# Design review: a minibinder for cyanophage Pam3 gp18

The target is the cyanophage baseplate Pam3 plug gp18 domain-containing protein.

Target sequence: MRDIPLEPIPNQSLSVTIGDNRWDITVKWCGSVMAVDLKLNDLPILQGQRVVAGSDVIPYEHLQAAGNFFFITENDDLPYWEAFGDTQRMVYLTPEELANGIQP

Starting binder: GSKYKYRSRLIKAGDEWILIISSEPDEDGFEIEQKFSFPDADEQGAAKTKEEFFKGFLKHKKKLEKNFNIEIDEEKIKKVLEN

The predicted pose of the binder on its target:
Amino acid sequence: MRDIPLEPIPNQSLSVTIGDNRWDITVKWCGSVMAVDLKLNDLPILQGQRVVAGSDVIPYEHLQAAGNFFFITENDDLPYWEAFGDTQRMVYLTPEELANGIQP
Amino acid sequence: GSKYKYRSRLIKAGDEWILIISSEPDEDGFEIEQKFSFPDADEQGAAKTKEEFFKGFLKHKKKLEKNFNIEIDEEKIKKVLEN
């Protein structure tokens, strides 16, 4: 699995290239919860997906053929931008890691 | 810890100013490009004026320099925004 560096700011966008795939990720604060917009190779796959700790960012099995992302927090805390880079981080898992049952 | 070597650049995309911090590919071809539009304190999408952008940039400058291990030339940013 690979760390995706997030800054402790309410809203950020990043592009991540992994092999032949380019991901465009927006992580944004919605007033009570973080949400994610996600594109894979210019194809939007998530818009405004609310995220919680320990859950897949892409919640649909058929949409994770190129991998998935997870938020890691302490004490089951909700993802919250002030904690990014300190106690909270986002990680990427490959399709192979997901198929082998690897969990963050 | 970040193991990537980063560079910064400022662009204008439509009506938005964007600070881009990007890495070179590592040995596995992994690369990251992060985009910062420095919203106001109320979590608005992007700064709508160059004044709002510069204020937000100054607020985050030190954290960004530390986190990405770079130096961002504040005067160069200001000159680009003024043109």

All structures and binding effects described here come from computation, and none has been measured.

## The pairing strand and its flanks

The first candidate puts aspartate in place of the binder's Glu33 and asparagine in place of Gln34, both in its third strand. Glu33 pairs backbones with target Ser15, while Gln34 hydrogen-bonds to target Gln12 and the Pro5 backbone and rests on Leu14. Predicted binding is stronger, and this becomes the working design. Asp33 keeps the pairing, but Asn34 only grazes the target, so the contacts do not explain the gain.

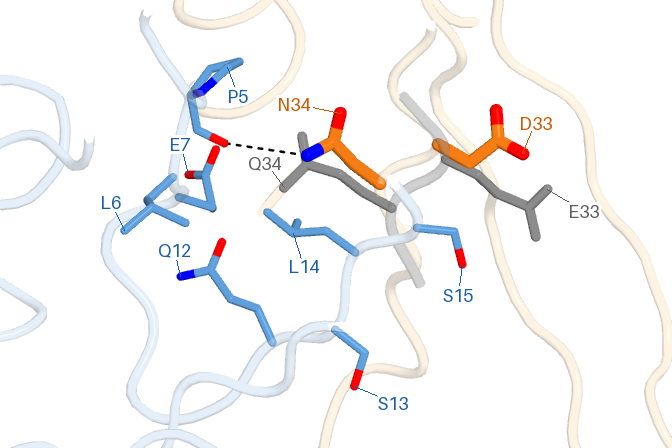
Aspartate in place of Glu33 and asparagine in place of Gln34 near target Pro5, Gln12, Leu14 and Ser15, with old side chains gray, new ones orange and target residues blue. The close-ups each come from a single predicted structure, whose polar contacts are dashed; some don't hold up in repeat predictions, and the text doesn't count them.

Next comes leucine in place of Phe30, a loop residue lying against target Arg2 and Ile18. This substitution is predicted to diminish binding sharply. No reliable bound arrangement emerges, which suggests that the smaller leucine cannot replace the ring's broad packing surface.

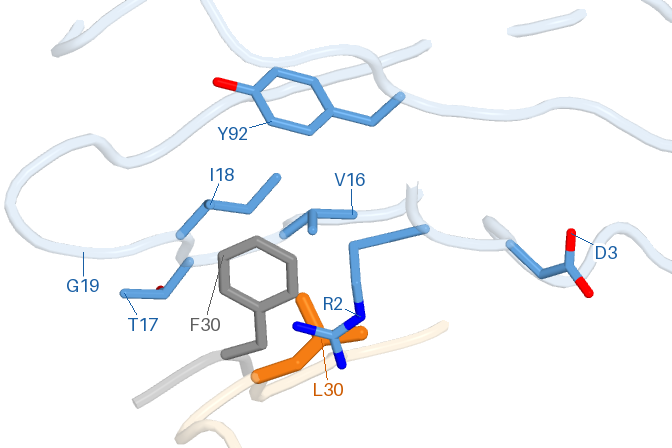
Leucine in place of Phe30, near target Arg2, Val16 and Ile18.

Glutamate in place of Asp42, a loop residue without a steady partner, is paired with alanine in place of Lys63, which reaches from the first helix to target Pro8. The candidate comes out behind in the prediction. Glu42 also finds no partner, and Ala63 merely brushes target Glu7 and Pro8. Lost packing may be responsible, though neither substitution is tested alone.

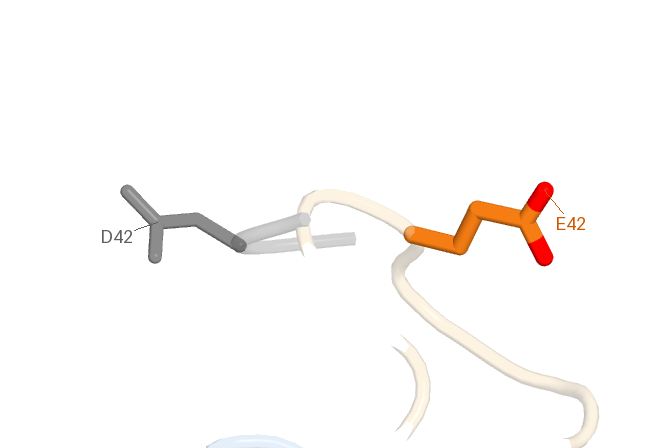
Glutamate in place of Asp42, with the old binder overlaid on the new pose and no target residue close enough to draw.

Another candidate has serine in place of loop residue Asp28, which forms a salt bridge with target Arg2, and isoleucine in place of helix residue Leu64, which leans on target Glu7. The pair is predicted to be harmless, but offers no gain and is not kept. Ser28 hydrogen-bonds to Arg2, while Ile64 loses steady contact. New contacts from binder Tyr4 and Ile32 to target Asp3 and Ile4 may offset the losses.

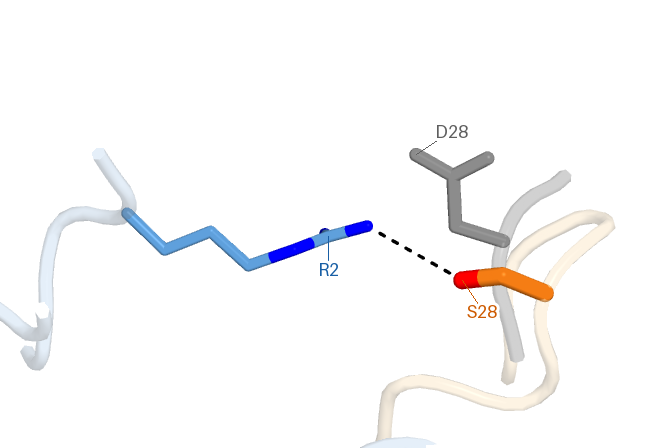
Serine in place of Asp28, beside target Arg2.

Isoleucine in place of Phe30 comes with leucine in place of Glu31. The ring touches target Arg2 and Ile18, and Glu31 packs and pairs backbones with target Thr17. Predicted binding is far weaker, with no dependable pose. Given the earlier leucine result at position 30, losing the ring could suffice to explain this.

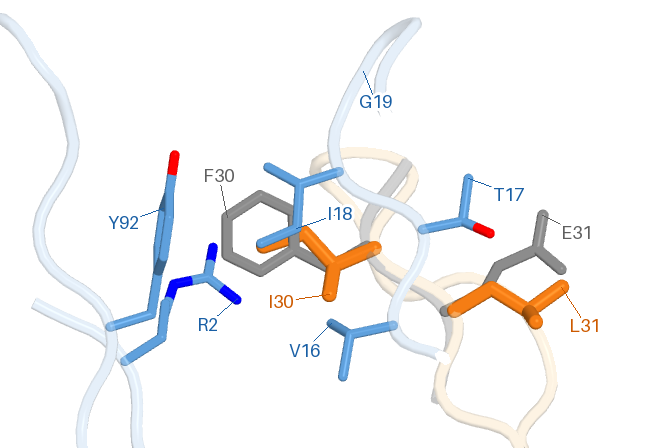
Isoleucine in place of Phe30 and leucine in place of Glu31, near target Arg2, Thr17 and Ile18.

Leucine is then tried in place of both Asn34, which skims target Pro5, Ser13 and Leu14, and helix residue Phe68, which lightly touches target Pro5 and Glu7. This is expected to be a weaker binder. Its placement is uncertain, and such faint original contacts offer little explanation.

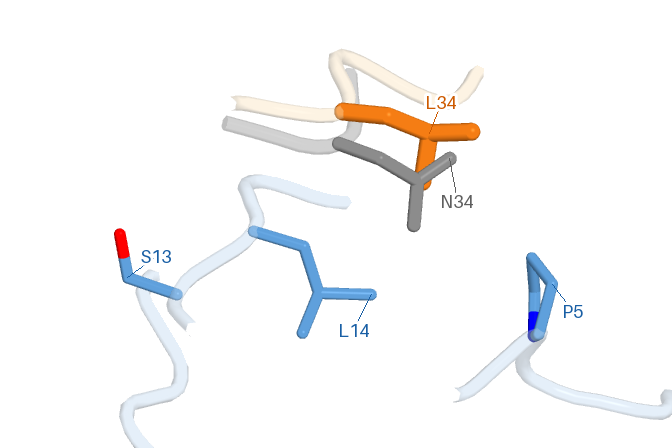
Leucine in place of Asn34, near target Pro5, Ser13 and Leu14.

Tyrosine in place of Lys3 removes a positive loop charge near target Arg2, while leucine in place of Ile32 alters a strand residue resting on target Pro5 and Val16. The candidate falls far behind in the prediction and has no clear bound position. Leucine's different branching and lower strand preference may matter, but Tyr3 could also contribute.

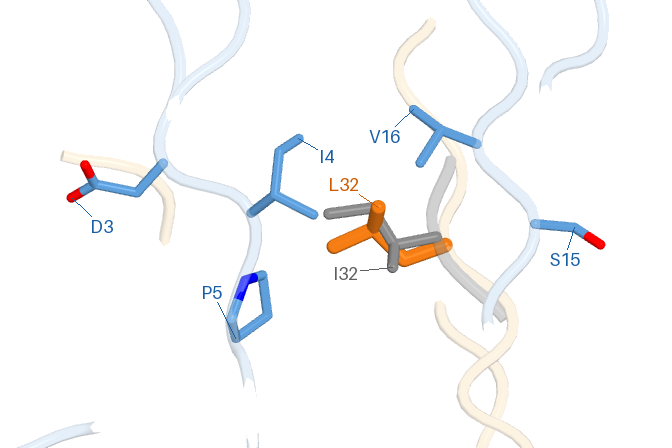
Leucine in place of Ile32, near target Ile4, Pro5 and Val16.

## The strand and the loops at either end

Serine in place of Asp40 changes a loop residue with no lasting target contact. The substitution is predicted to be helpful and joins the working design. Ser40 has no steady partner either, so any effect is presumably indirect, perhaps through loop shape or reduced negative charge.

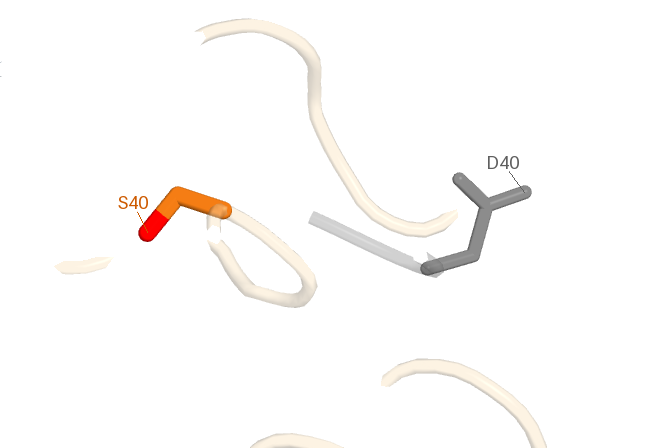
Serine in place of Asp40, with the old binder overlaid on the new pose and no target residue within drawing range.

The next candidate carries valine in place of Ile32, now against target Pro5, Leu14 and Val16, and arginine in place of Lys35. That strand lysine pairs backbones with target Ser13, hydrogen-bonds to Ser15 and forms a salt bridge with Asp24, close to the like-charged Arg22. Predicted binding is much weaker, and the complex is poorly defined. Valine may be too short for the hydrophobic patch, although its effect is not isolated.

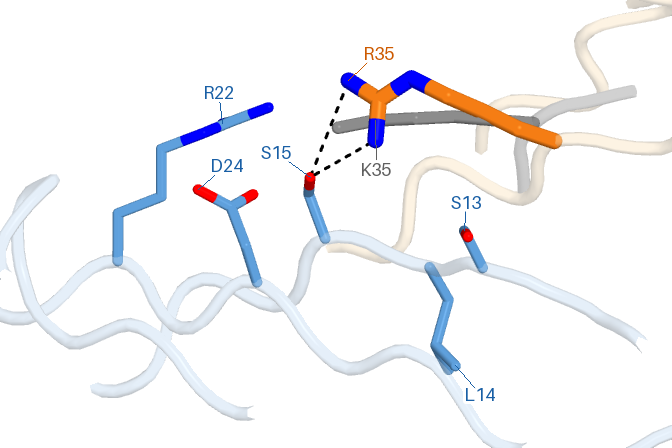
Arginine in place of Lys35, near target Ser13, Ser15, Arg22 and Asp24.

Three substitutions arrive together: aspartate in place of Phe30, glutamine in place of Glu31 and glutamate in place of Lys35. On the target, the ring covers Arg2, Ile4, Val16 and Ile18, the old glutamate pairs with Thr17, and the lysine reaches Asp24. The set is predicted to be very harmful, leaving no trustworthy pose. Plausible causes are a charge on hydrophobic surface and repulsion from Asp24.

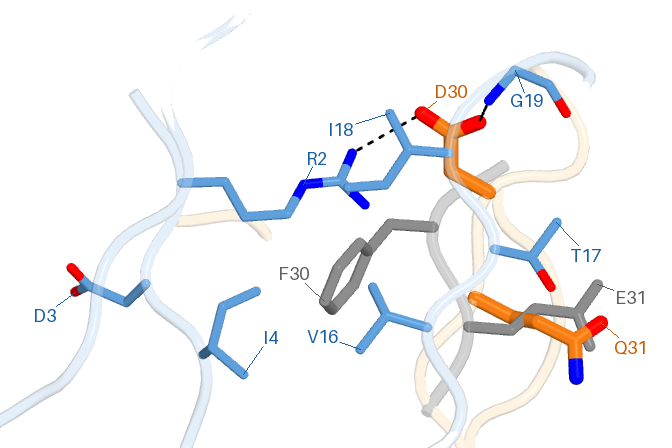
Aspartate in place of Phe30 and glutamine in place of Glu31, near target Arg2, Ile4, Val16, Thr17 and Ile18.

Glycine in place of Asp26, serine in place of Asp28 and asparagine in place of Asp33 neutralize three binder acids. The first two form salt bridges with target Arg2, and Asp33 now forms one with target Arg22. A far weaker binder is expected, and it cannot be placed reliably. Ser28 is tolerated in an earlier candidate, so the other substitutions or the combined charge loss seem likelier causes.

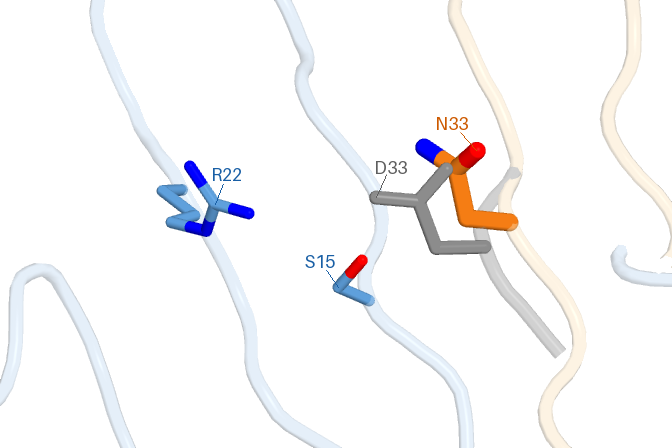
Asparagine in place of Asp33, near target Ser15 and Arg22.

Glutamate in place of Asp33, the partner of target Ser15 and Arg22, is combined with glycine in place of Ser40, which has no regular contact. The pair is predicted to diminish binding greatly. With no settled pose to inspect, a loosened loop and a disturbed salt bridge are only possibilities.

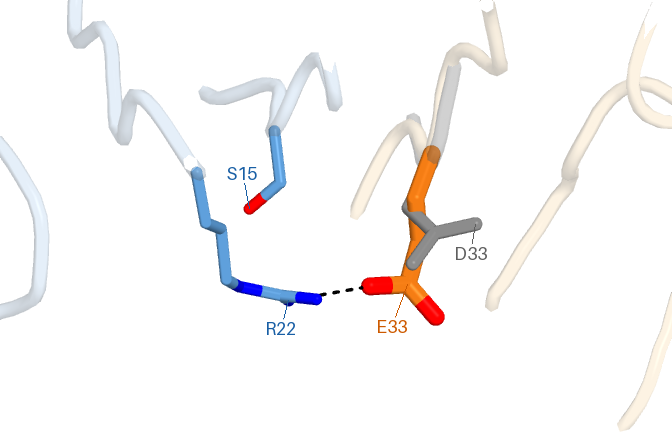
Glutamate in place of Asp33, near target Ser15 and Arg22.

Glutamate in place of Asp33 is also tried with leucine in place of Ile32, altering both the bridge to target Arg22 and the packing on target Pro5, Leu14 and Val16. This comes out far behind in the prediction, without a credible bound arrangement. Both Leu32 candidates fare badly, hinting that the patch prefers isoleucine's shape.

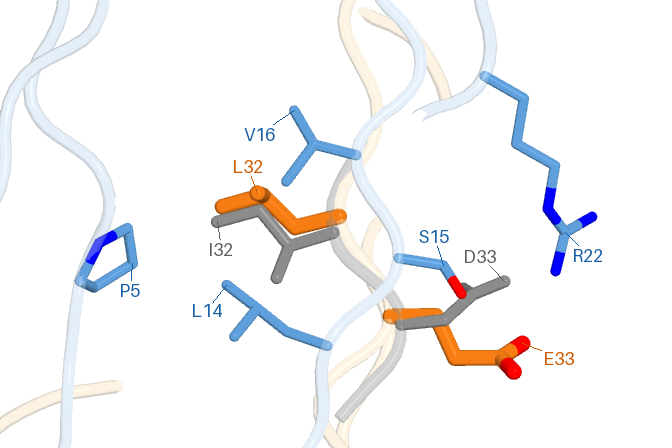
Leucine in place of Ile32 and glutamate in place of Asp33, near target Pro5, Leu14, Val16 and Arg22.

Another candidate has tyrosine in place of Phe30, histidine in place of Ile32 and glutamate in place of Gln44. The first two cover the patch around target Val16, while loop residue Gln44 grazes target Asn11 and Lys28. Predicted binding is far weaker, and the pose is unresolved. Burying polar groups against hydrophobic side chains may be costly.

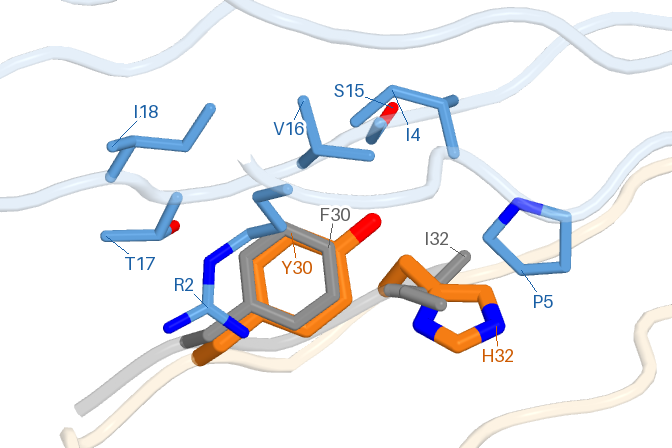
Tyrosine in place of Phe30 and histidine in place of Ile32, near target Ile4, Pro5, Val16 and Ile18.

Aspartate goes in place of both Glu43, whose backbone hydrogen-bonds to target Asn11, and Gln44, with its faint contacts to target Asn11 and Lys28. The change is predicted to be very harmful. Neither aspartate holds a contact, and binder Asp33 loses its bridge to target Arg22, so the loop may influence how the strand sits.

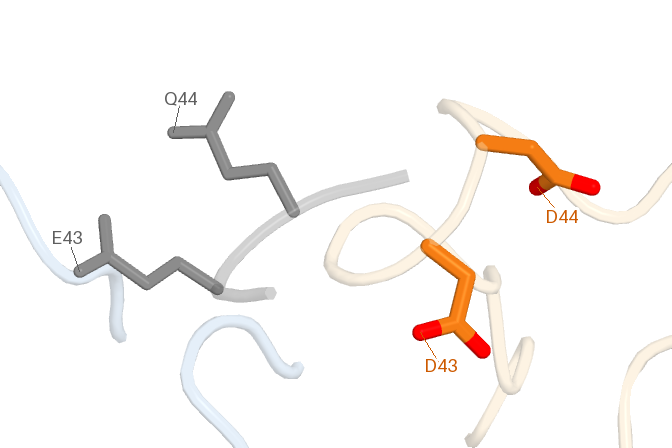
Aspartate in place of Glu43 and Gln44, with the old binder overlaid on the new pose and no target residue near enough to show.

## The helix, the strand and the outer loops

Glutamate in place of Asp28, the salt-bridge partner of target Arg2, accompanies histidine in place of Asn67 and leucine in place of Phe68. These helix residues meet target Glu7 through a hydrogen bond and packing, respectively. A much weaker binder is expected, with no convincing pose. Both Leu68 candidates lose ground, so that ring may matter, but neither isolates it.

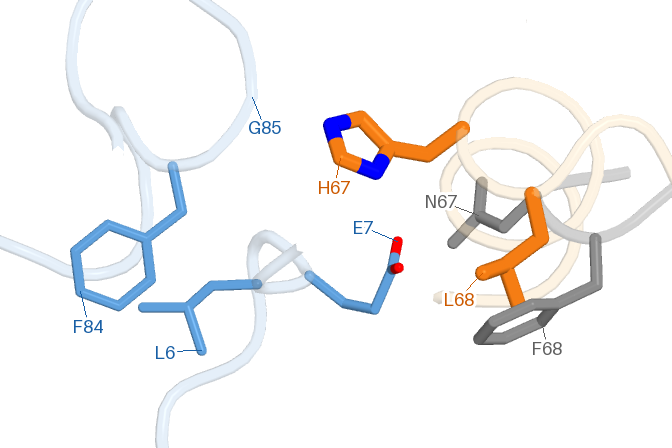
Histidine in place of Asn67 and leucine in place of Phe68, near target Leu6, Glu7, Phe84 and Gly85.

Next are glutamate in place of Asp33, arginine in place of Lys35 and aspartate in place of Asn67. The old side chains engage target Arg22, Asp24 and Glu7, respectively. Together the substitutions are predicted to boost binding, and all enter the working design.

Both salt bridges disappear, but the backbone pairing holds. Arg35 hydrogen-bonds to target Ser13 and Ser15 and lies against Ser13 and Leu14, while Asp67 touches target Glu7 despite their like charges. Binder Asn34, Phe36 and Phe38 gain contacts with target Pro5, Gln12 and Ile9, respectively, as binder Phe30 and Ile32 shed some packing. A shifted fit may explain the gain. Since Glu33 and Arg35 also appear in candidates that fall far behind, their value seems to depend on context.

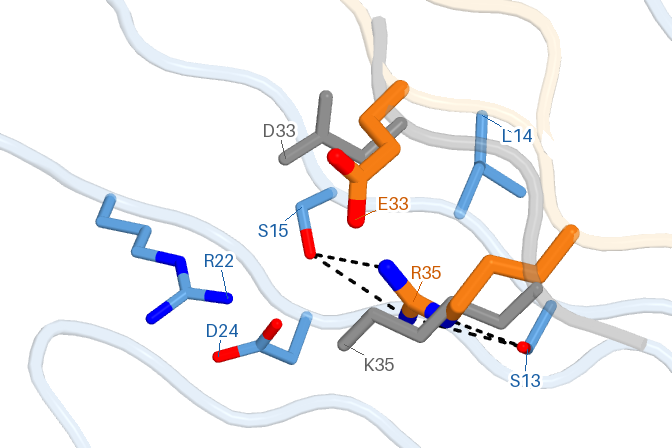
Arginine in place of Lys35 and glutamate in place of Asp33, near target Ser13, Leu14, Ser15, Arg22 and Asp24.

Leucine in place of Tyr4, a loop residue hydrogen-bonded to target Arg2, is paired with lysine in place of Asp42, which has no steady partner. The candidate comes out ahead in the prediction and is kept. Neither new residue contacts the target consistently, leaving the gain unexplained, though added positive charge might suit this acidic target.

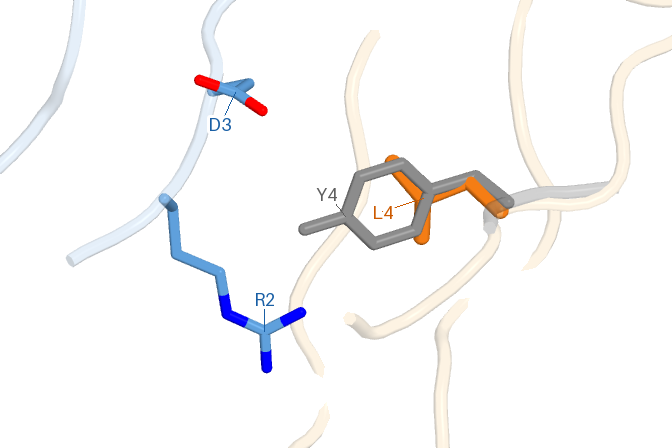
Leucine in place of Tyr4, near target Arg2 and Asp3.

## The whole interface

The best design carries Leu4, Asn34, Arg35, Ser40, Lys42 and Asp67, with position 33 back at its original glutamate. Its predicted binding is far stronger than the starting binder's, and its interface is modelled with confidence.

Best design: GSKLKYRSRLIKAGDEWILIISSEPDEDGFEIENRFSFPSAKEQGAAKTKEEFFKGFLKHKKKLEKDFNIEIDEEKIKKVLEN

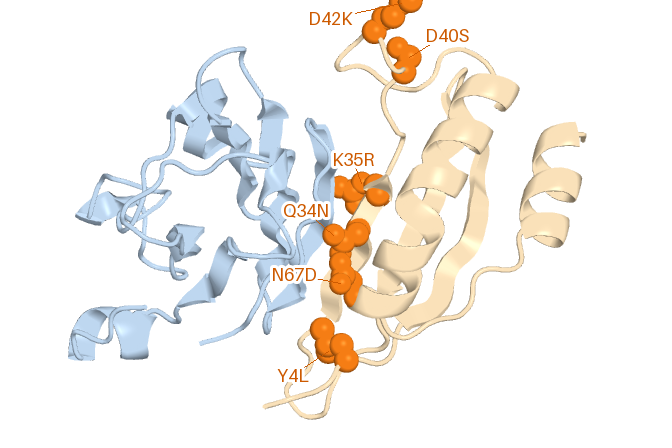
The final complex, with the target pale blue, the binder pale orange and side chains that differ from the start as orange spheres.

The predictions favor a binder strand whose positions 31, 33 and 35 pair backbones with target Thr17, Ser15 and Ser13. Binder Phe30 and Ile32 cover the neighboring hydrophobic patch of target Ile4, Pro5, Val16 and Ile18. The case for phenylalanine is direct, whereas that for isoleucine rests on combined substitutions. An acid at 33, asparagine at 34 and a long basic side chain at 35 complete the favored strand.

Around it, the predictions support keeping binder Asp26 and Asp28 near target Arg2, Phe36 and Phe38 against target Ile9, and Lys63 and Phe68 against target Pro8 and Glu7. Serine is preferred to aspartate at binder position 40. They argue against aliphatic or polar replacements for Phe30, reshaping Ile32, neutralizing the acids at 26, 28 and 33 together, and shortening both 43 and 44 to aspartate.